User: What surface of the toxin CcdB, from Burkholderiales, does this antibody Fv cover?

Expert: It covers a patch of strands and loops with a little helix at the edges, where hydrophobic side chains lie among acidic and basic ones. All structures and outcomes here are computed predictions, untested by experiment.

User: Here are the sequences.

Target: MARFDLYLNPNEDSRNSTPYVVDVQSDHVGSLPTRVVIPLRRSNLLGYTGAPSDLLPSFVIDGEDCFLDTPAMAAVPAGVLGKRIGSLGEFRGLIADARDRLFGGY

Starting design: VH: EVQLQESGPGLVKPSETLSLTCTVSGFSDDDYSTSWVRQPPGKGLEWLGVMSLTGRPSYNSVFKSRLTISKDNSKNQVSLKLSSVTAADTAVYYCARWRGIDDHGYYWGQGTLVTVSS VL: DIVLTQSPDSLAVSLGERATINCRASESLYKNRIIYLHWFQQKPGQPPKLLIYRASYRASGIPDRFSGSGSRTDFTLTISSLQAEDVAVYYCHQFRRAPWTFGGGTKVEIK

In silico complex, binder last:
């Protein structure tokens, strides 16, 4: 498993609204028993428009608009992540900007 | 290598239900979404629907009232049912697999002809 | 639904000459540095084959004479020097938003 790997949300109860999680943990600490992940939620389930696009960037996954719910990042045990289903490595800049926006880096 | 095989009856009577199965074989460490696409003889490609990675189907609005796509993970199969068929539903039916977001691979089955005839 | 309009419907080109196929989408296929358009080649009696992915990248094993371009709604497939084995129908396909759709196809023949 590597940084920016994409997985199905391991919590089946929320998978309809939150289909995926993305691993955002540095590969330099890849031996830890946990991974820091950010949930990806279906955009069509939002109650509002106008969410900050630099904090909550959106992606097309499997033909659907999803957004990165950056404030909801969490550590999960590495063993609960199933098969890798893809990578968001092409979006590393957008993801990094979202984390920086969350933590006040600019 | 991932390989796709469509199976089902080649002849279906009008007003009945067309039923097809796509079976995936070979190594598959990465899950794919599975689409059903058809091609009437001498005509272009028509996308019918997709079984997404999450197990949620999405349908072409033209067909959604008659179309069901389902997945059986234990058999690594995706199935298509199209109800109330007419001669206009005669086509070669393909299953196709696509890796969602970083996808450089798009795999098609060989297709199976389904003829709707009384 | 996103409508893809291909032109021309058919095209006859002499061997070694350039063939150009256009695809226009009813809405932008661009989001976050990705263009959500593929080109497929279908030879008679065969399933479609991925030719160009994300508008401009050749799939594995595809010769250099095939190229794609476009950015938002207007896309072009170019065969720089047509060969006999390039006789096929070419389809654009969008995966930006479900339902996924295909263009009507462009039949390429030798003049």
């Amino acid at each position: 498993m590597a940084r920016f790997d994409l997985y199905l949300n391991p919590n089946e109860d929320s998978r309809n609204s939150t289909p995926y999680v993305v691993d955002v943990q540095s590969d330099h600490v890849g031996s830890l028993p946990t991974r820091v992940v950010i949930p990806l939620r279906r955009s069509n389930l939002l109650g509002y428009t106008g969410a900050p696009s630099d904090l909550l960037p959106s992606f097309v996954i499997d033909g659907e608009d999803c957004f990165l719910d950056t404030p909801a990042m969490a550590a999960v045990p590495a063993g609960v992540l199933g098969k890798r289903i893809g990578s968001l490595g092409e979006f590393r800049g957008l993801i990094a900007d979202a984390r920086d926006r969350l933590f006040g880096g600019y | 290598e991932v390989q796709l095989q469509e199976s089902g009856p080649g002849l279906v009577k009008p007003s009945e239900t067309l039923s097809l199965t796509c079976t995936v074989s070979g190594f598959s460490d990465d899950d794919y979404s599975t689409s059903w696409v058809r091609q009437p003889p001498g005509k272009g490609l028509e996308w019918l629907g997709v079984m997404s990675l999450t197990g949620r189907p999405s349908y072409n609005s033209v067909f959604k009232s008659r179309l069901t796509i389902s997945k059986d993970n234990s058999k690594n199969q995706v199935s298509l049912k199209l109800s109330s068929v007419t001669a206009a539903d005669t086509a070669v039916y393909y299953c196709a697999r696509w890796r969602g977001i970083d996808d450089h691979g798009y795999y098609w089955g060989q297709g199976t002809l389904v003829t709707v005839s009384s | 639904d996103i409508v893809l309009t291909q032109s021309p419907d058919s095209l006859a080109v002499s061997l070694g000459e350039r063939a150009t196929i256009n695809c226009r989408a009813s809405e932008s296929l661009y989001k976050n540095r990705i263009i959500y358009l593929h080109w497929f080649q279908q030879k008679p009696g065969q399933p479609p084959k991925l030719l160009i992915y994300r508008a401009s990248y050749r799939a594995s094993g595809i010769p250099d004479r095939f190229s794609g371009s476009g950015s938002r709604t207007d896309f072009t497939l170019t065969i720089s020097s047509l060969q006999a084995e390039d006789v096929a129908v070419y389809y654009c396909h969008q995966f930006r938003r479900a339902p996924w759709t295909f263009g009507g196809g462009t039949k390429v023949e030798i003049k």

Numbering is sequential along each chain. HC and LC mark the binder's heavy and light chains, and unmarked residues are the target's. What happens with HC Ser28Gly and LC Arg97Tyr?

Expert: Predicted binding is about level, so the starting design remains the current lead. HC Ser28 in CDR-H1 only grazes Lys83, and glycine makes no lasting contact. In CDR-L3, the tyrosine brushes Gly63, as the arginine does, and also Asp65. Both positions look peripheral.

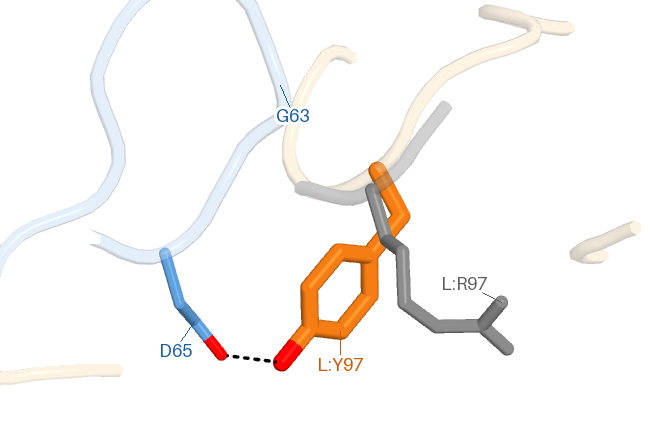
LC Arg97Tyr near Gly63 and Asp65, with the old side chain gray, the new one orange and target residues blue. Dashes in these pictures mark polar contacts in a single prediction; a bond that most other predictions lack is treated as absent in the text.

User: What about HC Asp30His with HC Leu53Glu?

Expert: This is expected to be a much weaker binder, with no reliable placement on the target. HC Asp30 hardly reaches Arg84, but HC Leu53 in CDR-H2 rests against Asp62 and hydrogen-bonds to it through its backbone. Glutamate there might repel Asp62, though either mutation could be responsible.

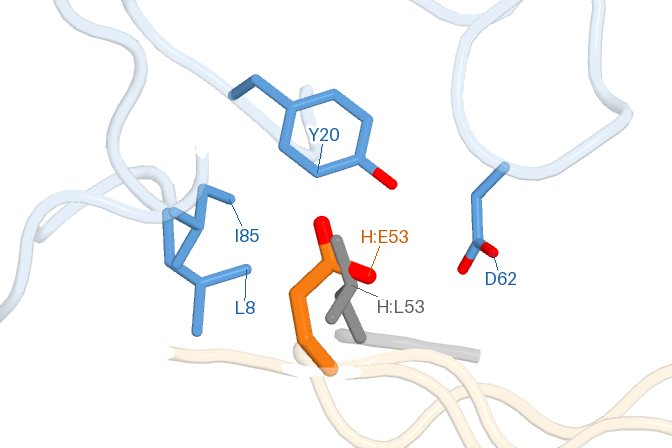
HC Leu53Glu laid onto the earlier pose, with Leu8, Tyr20, Asp62 and Ile85.

User: And HC Leu53Asn with HC Ile101Tyr?

Expert: The pair is computed to be unfavorable, and its pose is uncertain. HC Ile101 in CDR-H3 nestles against Leu6, Ile61 and Gly86, where tyrosine may be too bulky. Asparagine also makes HC 53 polar, and the two effects cannot be separated.

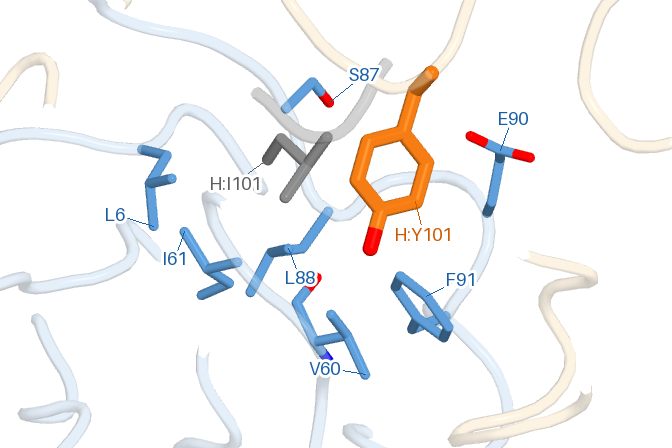
HC Ile101Tyr laid onto the earlier pose, near Leu6, Ile61 and Leu88.

User: How do LC Lys31His and LC Tyr36Phe fare in CDR-L1?

Expert: They give what is expected to be a stronger binder, which becomes the current lead. Histidine gives up the lysine's salt bridge to Asp65, keeps the hydrogen bond to Ser58, and adds packing against Phe59 and Val60. Phenylalanine stays against Val60 without the tyrosine's hydroxyl. Together they may suit this partly hydrophobic strand better.

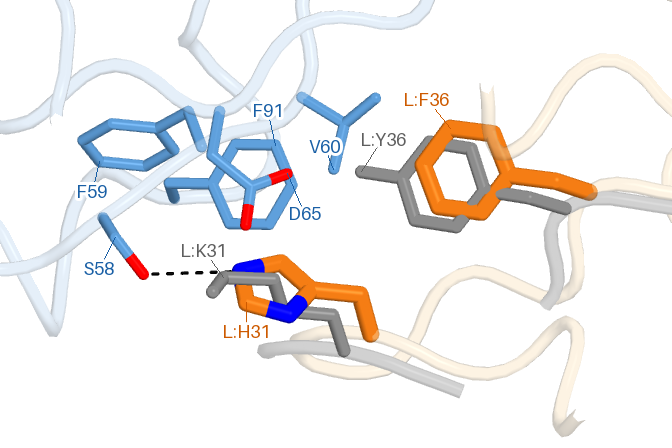
LC Lys31His and LC Tyr36Phe beside Ser58, Phe59, Val60 and Asp65.

User: What does HC Arg99Val do in CDR-H3?

Expert: It is computed to be highly unfavorable, and no dependable pose emerges. The arginine sits close to Arg84, so removing it might seem to relieve repulsion. The contacts do not explain the loss; perhaps the arginine supports the loop's shape.

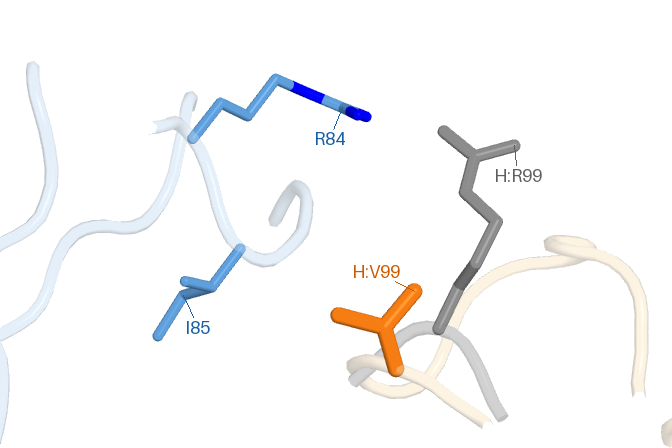
HC Arg99Val beside Arg84 and Ile85.

User: Suppose the mutations are HC Asp31Arg and LC Arg97His.

Expert: A far weaker binder is expected, without a settled pose. HC Asp31 in CDR-H1 lies against Lys83 and Ile85 and shares a backbone hydrogen bond with Arg84. Arginine would bring bulk and positive charge to that basic stretch. LC Arg97 only skims Gly63, but its replacement may contribute too.

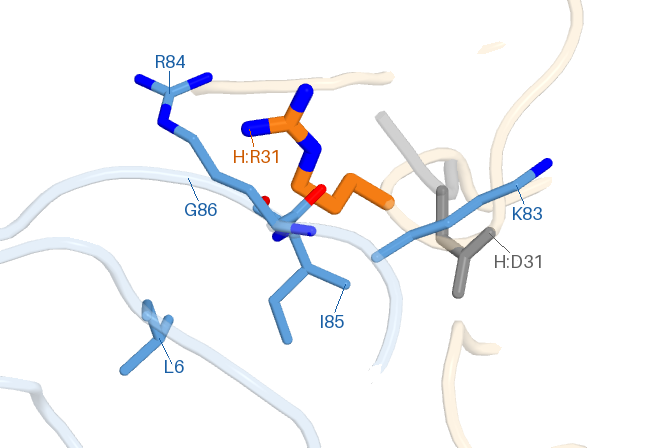
HC Asp31Arg laid onto the earlier pose, near Lys83, Arg84 and Ile85.

User: What of HC Asp31Ser with LC Phe95Trp?

Expert: The computed effect is roughly neutral, and the current lead stays. Serine trades the aspartate's contacts for a light touch on Arg84 and Ile85, suggesting that the acid is dispensable. In CDR-L3, tryptophan grazes Gly63 much as phenylalanine does, along with Val60.

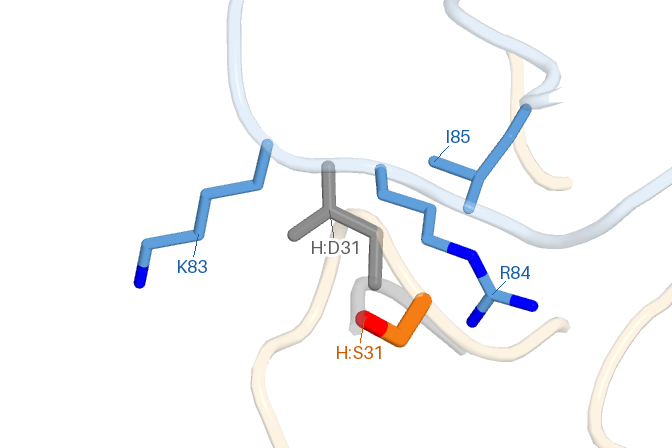
HC Asp31Ser beside Lys83, Arg84 and Ile85.

User: And LC Arg97Lys alone?

Expert: Predicted binding is essentially unchanged, so it is not kept. Both side chains are positive, and both only just reach Gly63.

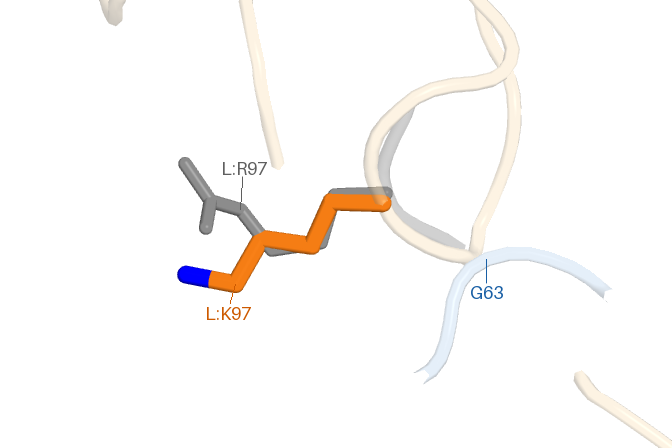
LC Arg97Lys near Gly63.

User: What comes of LC Trp100Phe in CDR-L3?

Expert: This mutation is computed to be favorable and joins the current lead. The tryptophan leans on Asp62, while phenylalanine meets both Asp62 and Gly63. The smaller ring may fit this target loop more snugly.

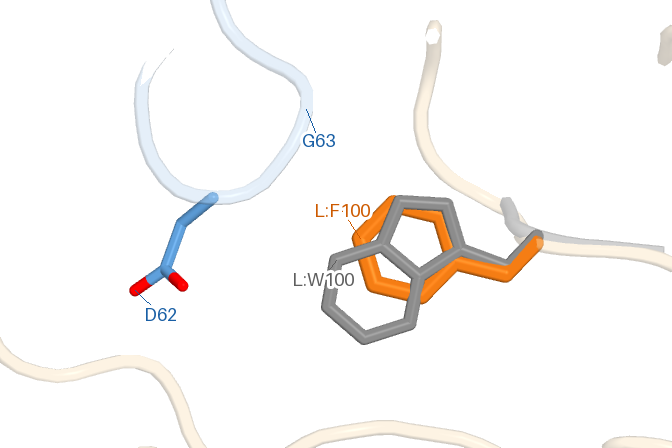
LC Trp100Phe beside Asp62 and Gly63.

User: How about HC Asp31Gly with HC Ser52Arg?

Expert: The result is expected to be a stronger binder, and both are carried forward. In CDR-H2, the serine scarcely reaches Asp62. Arginine lies along Asp62 and Glu64, hydrogen-bonds to the Asp62 backbone and forms a salt bridge with Glu64. Glycine drops the contacts with Lys83 and Arg84. A long positive side chain on an acidic loop is the likelier source of the gain, though neither mutation appears alone.

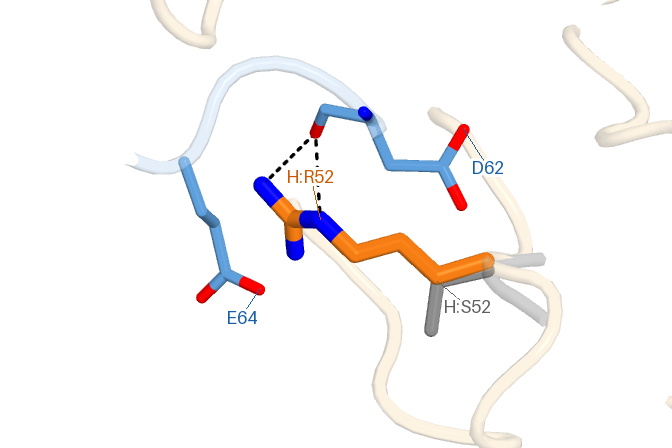
HC Ser52Arg beside Asp62 and Glu64.

User: What happens with HC Leu53Val and HC Arg99Thr?

Expert: Together they are computed to be strongly unfavorable, and the binder adopts a different pose. The leucine's contacts with Asp62 and Ile85 give way to valine against Ala96 and Asp97. Threonine makes no persistent contact, losing the arginine's hydrogen bond to the Ile85 backbone. Either change could unseat the binder.

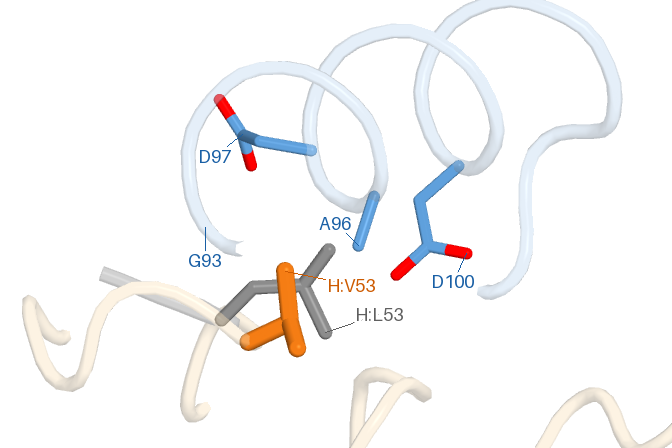
HC Leu53Val near Ala96 and Asp97, with the old binder laid onto the new pose.

User: And HC Ser28Thr with HC Gly100Ile?

Expert: This pair is computed to be favorable, and the variant becomes the current lead. HC 28 has no stable contact before or after. In CDR-H3, the glycine has none either, but isoleucine fits against Tyr20, Ile61 and Asp62 and makes a backbone hydrogen bond with Asp62, while HC Leu53 loses its own. HC Ile101 also gains Leu88. Filling this hydrophobic space plausibly explains the gain, though the isoleucine is not isolated.

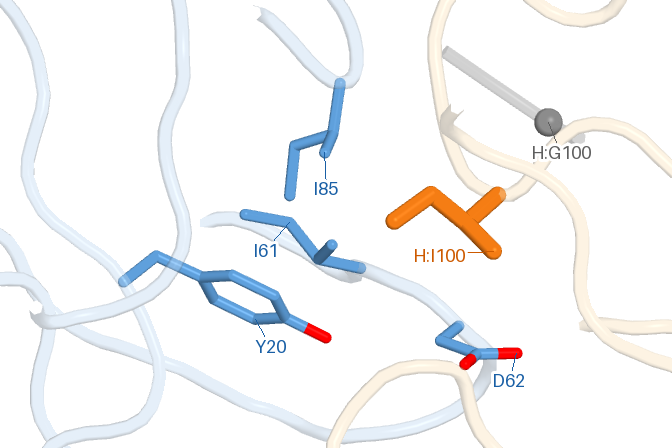
HC Gly100Ile near Tyr20, Ile61 and Asp62, with the old binder laid onto the new pose.

User: What about HC Ile101Leu with LC Phe95Leu?

Expert: Expected binding is about the same, so neither is adopted. HC Leu101 adds Leu6 and Ser87 to the contacts with Gly86 and Leu88, but HC Ile100 loses Tyr20, Ile61 and its backbone bond to Asp62. These changes may cancel. LC 95 remains at the fringe, by Gly63.

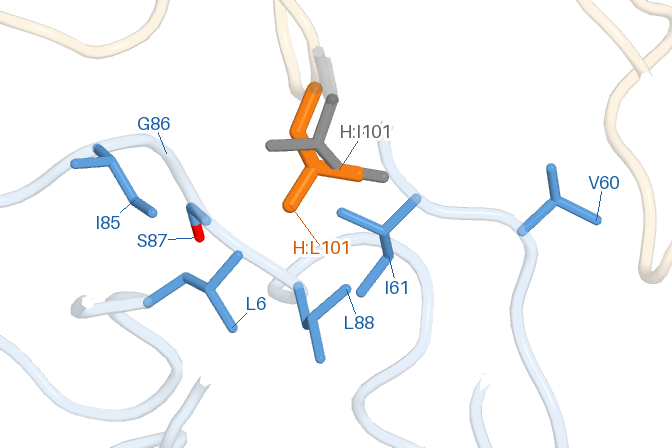
HC Ile101Leu among Leu6, Gly86, Ser87 and Leu88.

User: How do HC Arg56Thr and LC Asn32Phe turn out?

Expert: They are expected to make a much weaker binder. HC Arg56 in CDR-H2, although close to the like-charged Arg42, forms a salt bridge with Glu64 and a hydrogen bond to the Asn16 backbone; threonine keeps neither. In CDR-L1, phenylalanine retains Leu94 and adds Phe91, but loses the asparagine's bond to the Ser58 backbone. The extra packing apparently cannot replace these polar links.

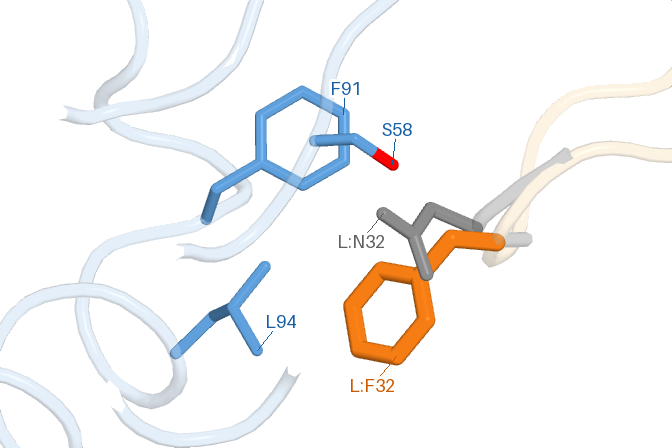
LC Asn32Phe beside Ser58, Phe91 and Leu94.

User: What does LC Arg96Thr do in CDR-L3?

Expert: It is computed to be unfavorable. Arginine lies across Val60 and pairs with Asp65, whereas the short, neutral threonine only brushes Val60 and Gly63. LC His31 also loses its bond to the Ser58 backbone. Both length and charge probably matter here.

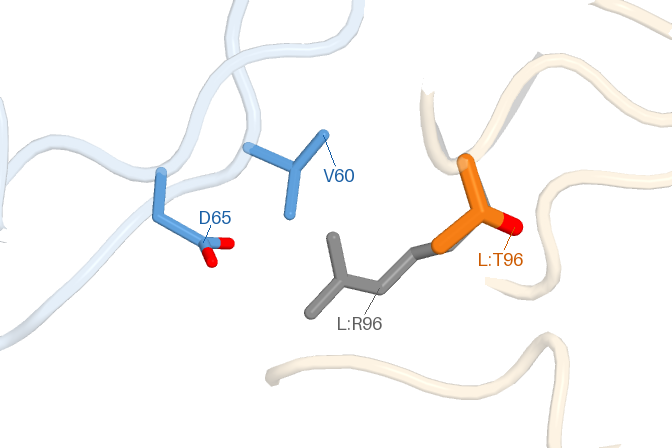
LC Arg96Thr beside Val60 and Asp65.

User: And HC Arg99Ser with LC Asn32Ser?

Expert: A considerably weaker binder is expected. LC Ser32 keeps the bond to the Ser58 backbone but loses Leu94, and HC Ser99 makes no firm contact. Elsewhere, HC Ile101 leaves Leu88, and HC Asp102 and LC His31 lose bonds to the target's backbone. Given the valine result, removing HC Arg99 is the likelier cause.

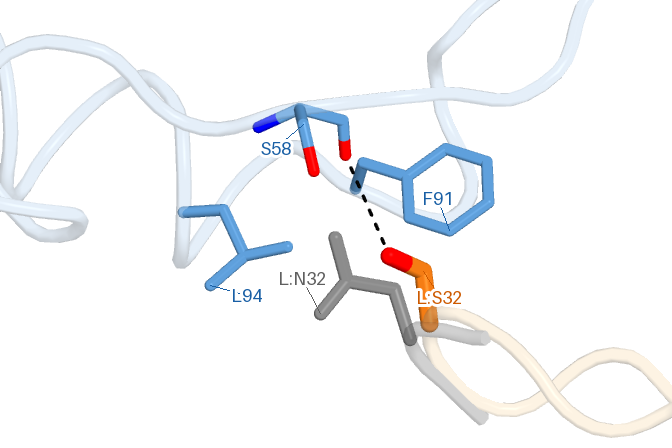
LC Asn32Ser beside Ser58, Phe91 and Leu94.

User: What about HC Gly31Phe?

Expert: This mutation is computed to be unfavorable. Where glycine just grazes Ile85, the ring presses against Lys83, Arg84 and Ile85. However, HC Ile100 loses Ile61 and its backbone bond to Asp62, and HC Ile101 loses Leu88. Bulk at this edge may pry CDR-H3 from its seat.

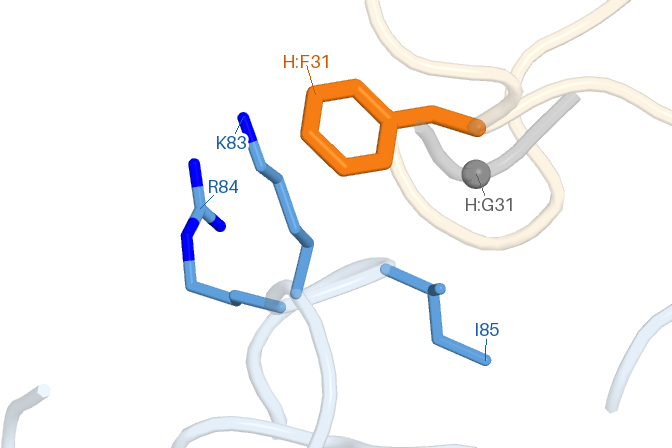
HC Gly31Phe beside Lys83, Arg84 and Ile85.

User: Which design comes out best overall?

Expert: The one combining HC Ser28Thr, HC Asp31Gly, HC Ser52Arg, HC Gly100Ile, LC Lys31His, LC Tyr36Phe and LC Trp100Phe. It is expected to be a far stronger binder than the starting design, and its interface is predicted with confidence.

Final design: VH: EVQLQESGPGLVKPSETLSLTCTVSGFTDDGYSTSWVRQPPGKGLEWLGVMRLTGRPSYNSVFKSRLTISKDNSKNQVSLKLSSVTAADTAVYYCARWRIIDDHGYYWGQGTLVTVSS VL: DIVLTQSPDSLAVSLGERATINCRASESLYHNRIIFLHWFQQKPGQPPKLLIYRASYRASGIPDRFSGSGSRTDFTLTISSLQAEDVAVYYCHQFRRAPFTFGGGTKVEIK

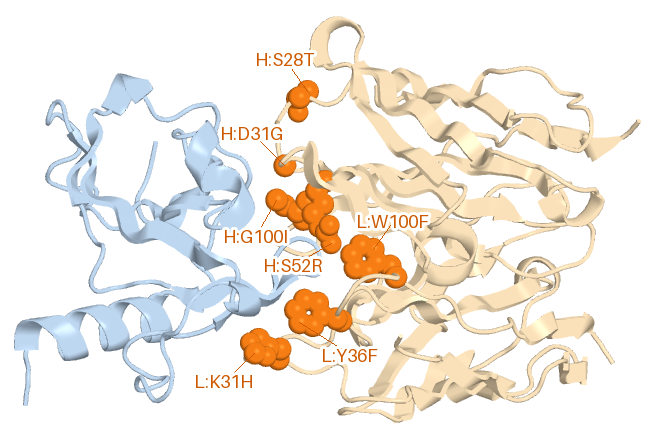
The final complex, with the target pale blue, the binder pale orange and side chains that differ from the start as orange spheres.

User: So what does this target want from a binder?

Expert: The predictions favor arginines at HC 52 and HC 56 facing Glu64, and at LC 96 facing Asp65. They favor aliphatic side chains at HC 53, HC 100 and HC 101, against Ile85, Tyr20, Ile61 and Leu88. Along the strand from Ser58 to Val60, the preferred set is LC His31 and LC Asn32 for hydrogen bonds and LC Phe36 for packing, with LC Phe100 nearby at Gly63. Several of these preferences rest on paired mutations, while HC 28, LC 95 and LC 97 appear fairly tolerant.

The predictions argue against a bulky residue at HC 31, shortening LC Arg96 and, more tentatively, a polar residue at HC 53. Above all, they favor keeping HC Arg99 despite its closeness to Arg84, since every variant lacking it is expected to be a much weaker binder.